# Shaping a minibinder for L-threonylcarbamoyladenylate synthase

Target, L-threonylcarbamoyladenylate synthase from the Terrabacteria group: MILTLNQLLETDLRGKTVVFETDTVYGLGCLLADKDAVRRIYEIKNREAVKPMAILAANIAQVAPLVIDFTPAEAVAKKYWPGALTLVLPKSSLVPDYVTSGLSTVGIRIPGSPVAIAILERFGPMVVTSLNLSHEPAILSWADAARYDGVADYLVPGPDLHGVASTVYDPIAKRTLRQGAVTISG

Starting binder, 63 residues: MTEDEKIVEEAIRLLKENNYKELRKLYDKQPSSVKRFILYQMMFKMDKGEVDEKQILNFYRSR

Here is the predicted structure of the unmutated complex.
Amino acid sequence: MILTLNQLLETDLRGKTVVFETDTVYGLGCLLADKDAVRRIYEIKNREAVKPMAILAANIAQVAPLVIDFTPAEAVAKKYWPGALTLVLPKSSLVPDYVTSGLSTVGIRIPGSPVAIAILERFGPMVVTSLNLSHEPAILSWADAARYDGVADYLVPGPDLHGVASTVYDPIAKRTLRQGAVTISG
Amino acid sequence: MTEDEKIVEEAIRLLKENNYKELRKLYDKQPSSVKRFILYQMMFKMDKGEVDEKQILNFYRSR
């Protein structure tokens, strides 16, 4: 079902998957504590079970409870968030193993999209991955994202996007794990 | 190339060769930050089609 942003913000996302824009590529997401919706995202994407998914958050207050210690990330987060940077940190017990494929760390990002932020402010931190099928190019156009109508429960129309997958950074080791558009300096 | 990057390059080579015994030996002696680096690189190589999920699952089972 295609909804405006305002219509989506009035819905109940329990048991639902949602397609929406980010500052990089179109995302497919669900509520963090919704094991069945997370499983459906793996199925929709034909995603390998060994691949963890990232968490998007609206602000640091949403991030902090999800990690054991945010302190190592504070300077990098202040400089580059909101933005196309995913930080990998030891997860707290609030992050279920089905999100991280059993890894002890979680990737978290505050996205540089006002639409994504509004959704995350309304619903809390969400499990979000790129919309595309596994091993296929990222979905950047609304026309391509809209083809998931009837596959995902809700879709929010947006602009055509031009990004690439986010930079993935380990702030404890001070190591770039994947290079995207953001380059960590100093 | 850093020492950790050399370790990751060797780990990926062993994974591509399905040499799980030597890969396990290399991986288990690393500090957790290098273990994490190895795992992320395996996943990125899988995204590029250079390794498959079965190879990564076989490594996980080699404990």

The site has two parts. The target's strands present nonpolar V88, V168 and L177 alongside charged D170, R175 and R178. Its loops contribute the stretch from N46 to P52, plus S101, L103 and H135. The binder's helix 3 spans both parts, while helix 4 meets the loop around target V50.

All structures and changes in binding described here come from calculation, not experiment. Mutations are always in the binder, and each candidate is built on and compared with the running best, initially the starting design.

## Around target V50 and L177

What does M46V do in helix 3?

Prediction: Predicted affinity is far lower. Methionine lies against target E48, V50 and K51, and its backbone hydrogen-bonds to target H135. With valine, the binder has no reliable placement. A short, branched side chain may lack the reach, and generally suits a helix less well.

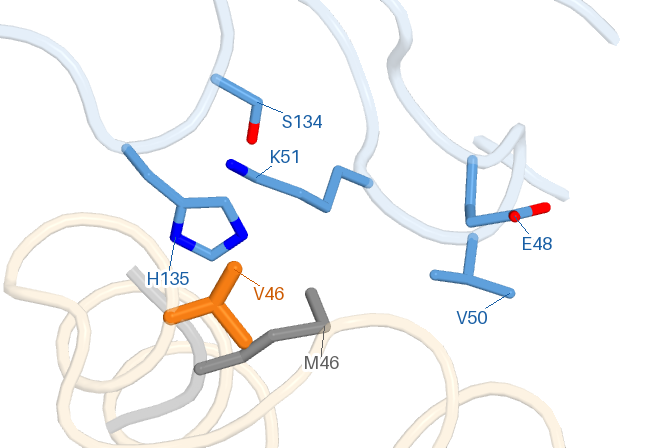
M46V near target E48, V50, K51 and H135, with the old side chain gray, the new one orange and target residues blue. The close-ups each come from a single predicted structure, whose polar contacts are dashed; only those that persist from model to model count as bonds in the text.

How does Y60T, in helix 4, fare?

Prediction: It is expected to hurt. Tyrosine rests on target V50, whereas threonine, probably too short, makes no lasting contact. The backbone hydrogen bond from binder M46 to target H135 also disappears.

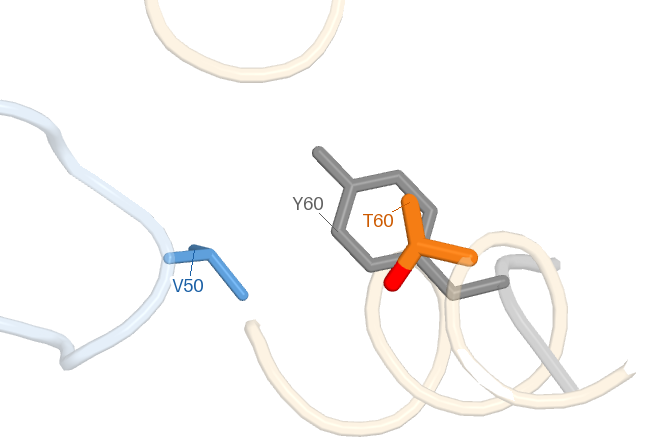
Y60T beside target V50.

What follows from F44I in helix 3?

Prediction: The calculation strongly disfavors it. The ring covers target L177 and R178, but isoleucine only grazes L177. Hydrogen bonds to target L177 and H135 are lost too, suggesting that the ring helps seat the whole helix.

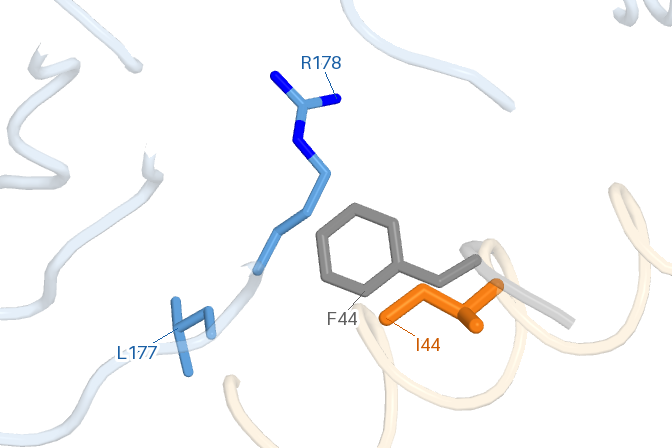
F44I with target L177 and R178.

## Along the face of helix 3

How does S33D+M46W+D47S compare?

Prediction: Modelled affinity is much lower. Originally, binder S33 brushes target A173 and R175, binder M46 lies along the target loop, and binder D47 forms a salt bridge with target K51. This candidate has no dependable bound arrangement, so the effects of added bulk and altered charge cannot be separated.

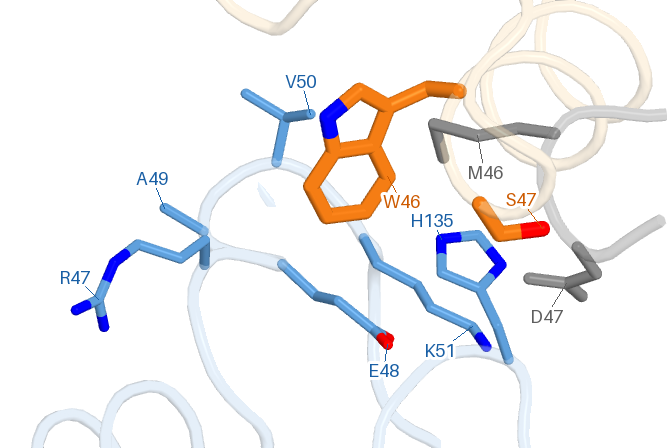
M46W+D47S near target E48, V50, K51 and H135.

What happens with R36H?

Prediction: It is expected to hurt badly. Arginine touches target T105 and pairs with negatively charged target D170. With histidine, the binder's position is uncertain. Shorter and mostly neutral, histidine probably cannot replace that salt bridge.

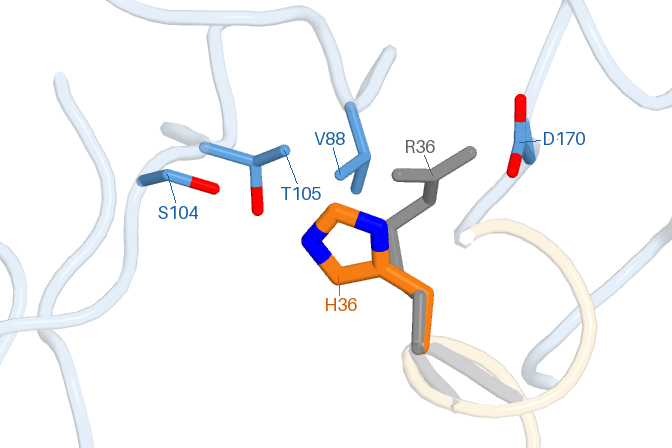
R36H, overlaid on the earlier pose, with target V88, T105 and D170.

What about R36Q+L39F+M46L?

Prediction: The combination is disfavored by the calculation. Glutamine trades the salt bridge for hydrogen bonds to target T105 and D170. Phenylalanine reaches target P52 and L103, where the old leucine only skims L103. At binder position 46, contacts with target V50 and H135 vanish. The new contacts apparently fail to offset the losses, though no single mutation can be blamed.

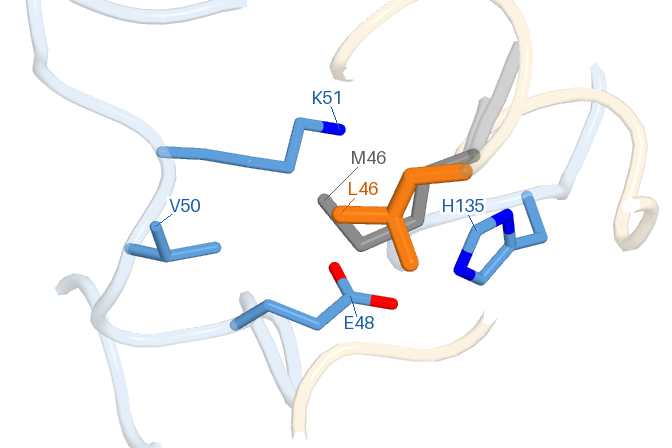
M46L beside target E48, V50, K51 and H135.

What does M43F do?

Prediction: Predicted affinity is higher, and this candidate becomes the running best. Methionine touches only target P52, while phenylalanine meets target K51, P52 and L103. The broad ring plausibly fills this patch better. Binder Y60 also gains a hydrogen bond to the backbone of target V50, although binder M46 leaves target E48 and V50.

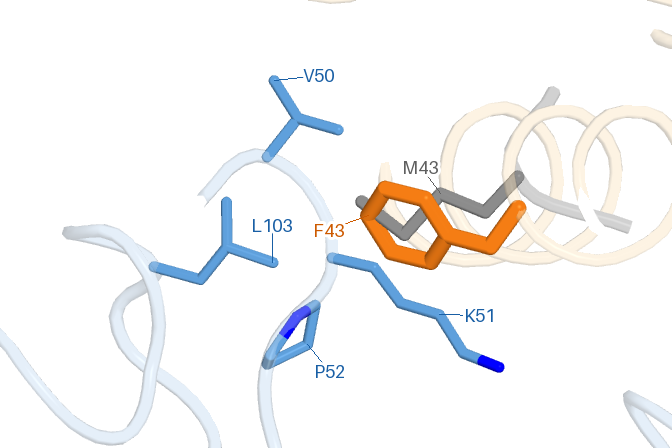
M43F among target V50, K51, P52 and L103.

With M43F in place, how does S33G fare?

Prediction: Computed affinity is far lower. Serine only brushes target A173 and R175, yet the glycine candidate cannot be placed reliably. Such light contacts do not explain so large an effect.

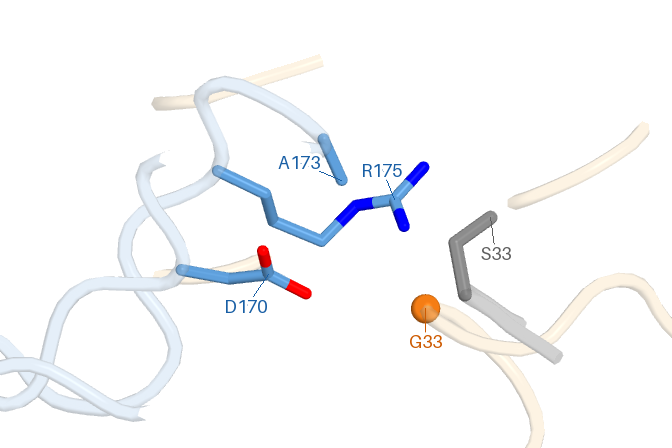
S33G, overlaid on the earlier pose, with target D170, A173 and R175.

## Helix 4 and target E48

What is the effect of L57R?

Prediction: The calculation favors it, making M43F+L57R the running best. Leucine sits against target V50; arginine instead lies along target E48 and forms a salt bridge with it. A long, positive side chain seems well suited to this acidic spot.

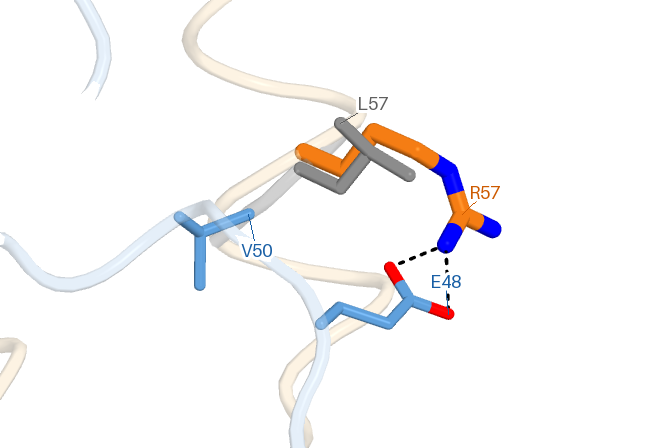
L57R with target E48 and V50.

How does E53P compare?

Prediction: Predicted affinity is essentially unchanged, and the mutation is not kept. Glutamate and proline both touch target E48. Proline often disrupts helices, but may be tolerated this early in helix 4.

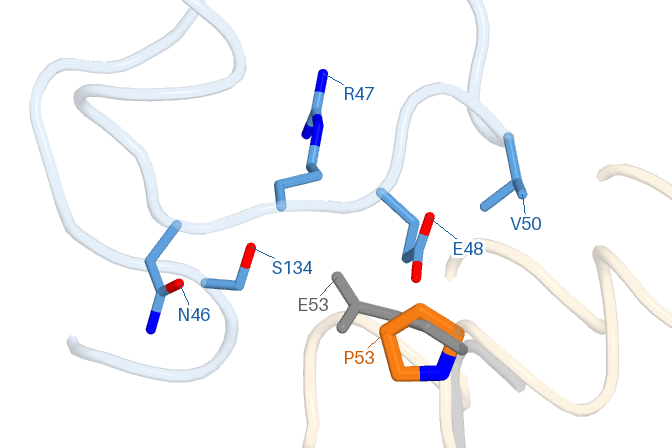
E53P near target R47, E48 and V50.

## Helix 3 and the loop after it

What happens with Q41V?

Prediction: It is expected to hurt greatly. Glutamine hydrogen-bonds to the backbone of target L177, which valine's side chain cannot do. Binder F44 also loses target V168 and L177, and binder S33 its backbone hydrogen bond to target R175. Glutamine may therefore hold the helix in position on the strands.

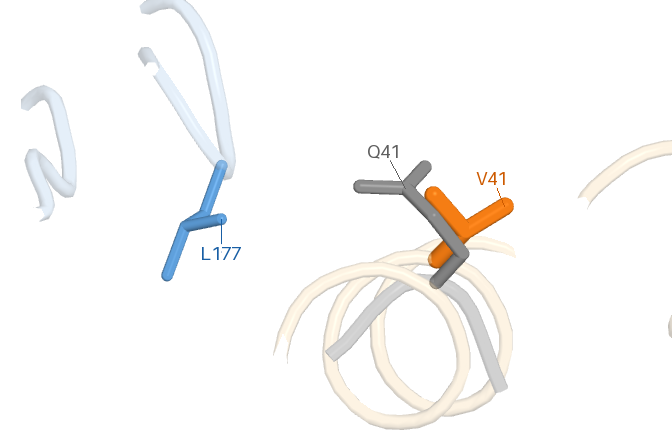
Q41V beside target L177.

What does K48E do at the end of helix 3?

Prediction: Modelled affinity is lower. Neither side chain steadily touches the target, so the effect appears indirect. Among several shifts, binder R57 loses its salt bridge with target E48, but the contacts do not show why.

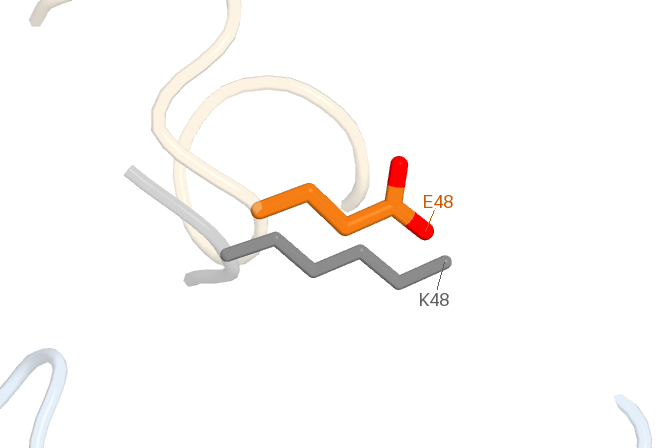
K48E, with no target residue close enough to draw.

How does R36G+L39S+G49H fare?

Prediction: The calculation heavily disfavors it. The mutations remove the arginine paired with target D170 and the leucine resting on target L103, and enlarge a loop glycine near target H135. No trustworthy complex emerges. This agrees with R36H, although any of the three could contribute.

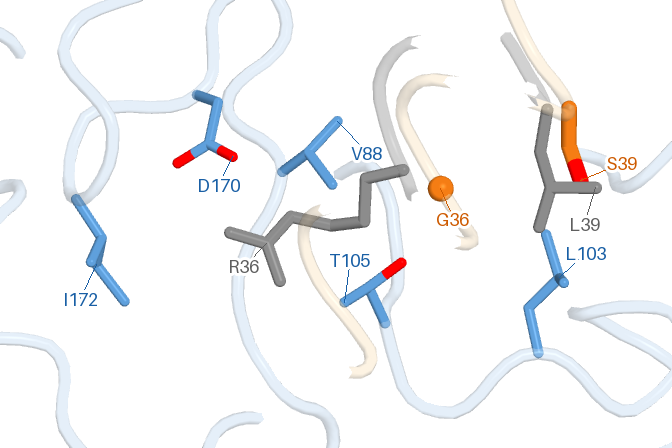
R36G+L39S near target L103, T105 and D170.

## Across helices 3 and 4

What follows from S33G+K48E+Y60R?

Prediction: Predicted affinity is higher, and all three mutations join the running best. At binder position 60, arginine keeps tyrosine's hydrogen bond to the backbone of target V50, adds bonds to the backbone and side chain of target S101, and touches target L103. Binder G33 retains the backbone hydrogen bond to target R175, and binder E48 makes no lasting contact.

Arginine's wider network is a possible explanation, but Y60R is never tested alone. The calculation disfavors S33G and K48E singly, so a mutation's effect may depend on its companions.

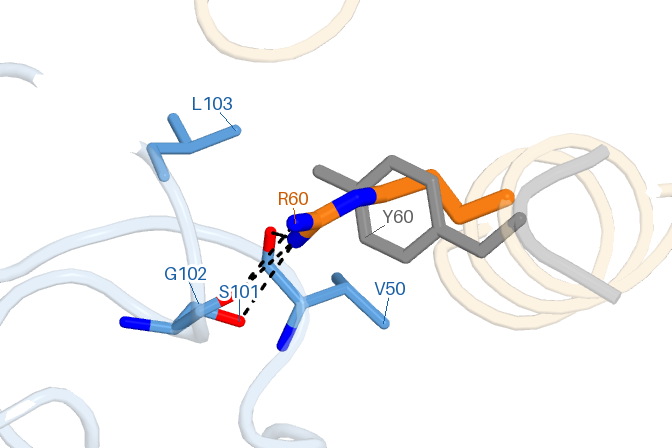
Y60R with target V50, S101, G102 and L103.

What about E17Q+F37Y+E53P?

Prediction: Computed affinity stays about level, and the running best stands. Binder position 17, in helix 1, has no steady target contact either way. Tyrosine covers target R175 and L177 as phenylalanine does. Proline still touches target E48, but loses the hydrogen bond to its backbone and the contact with target R47. The individual effects may be small or may cancel.

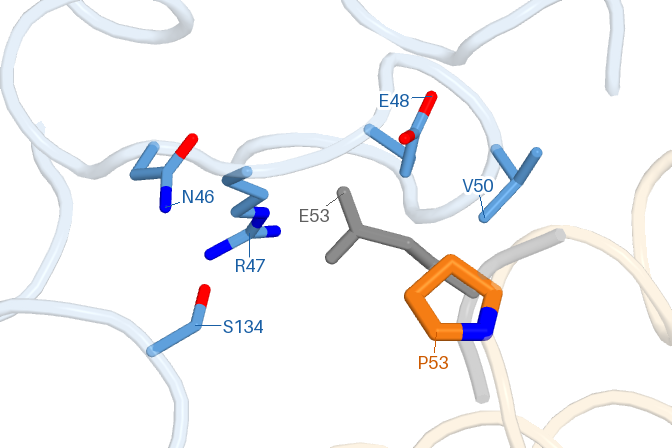
E53P beside target N46, R47, E48 and V50.

## What the target wants from a binder

The best design overall carries S33G+M43F+K48E+L57R+Y60R. Its predicted affinity is far higher than the starting design's, and its interface is modelled with confidence.

Final binder: MTEDEKIVEEAIRLLKENNYKELRKLYDKQPSGVKRFILYQMFFKMDEGEVDEKQIRNFRRSR

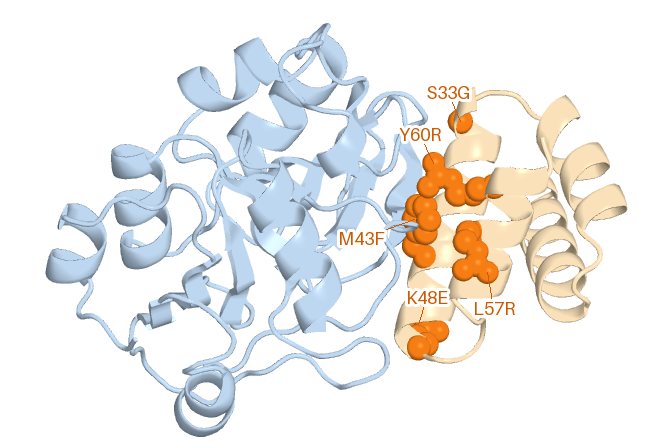
The final complex, with the target pale blue, the binder pale orange and mutated side chains as orange spheres.

Against the strands, the predictions favor aromatic packing flanked by polar anchors. Binder F44 covers target V168, L177 and R178, binder R36 pairs with target D170, and binder Q41 bonds to the backbone of target L177. Binder F37 and Y40 extend this aromatic face, though neither is tested without a ring.

Against the loops, they favor side chains with reach: phenylalanine at binder position 43, methionine at 46, arginine at 57 opposite target E48 and, in the combination tested, arginine at 60 opposite target S101. Binder position 53 accepts glutamate or proline.

The predictions argue against short, branched replacements at binder positions 41, 44, 46 and 60, against giving up binder R36, and against introducing S33G or K48E alone.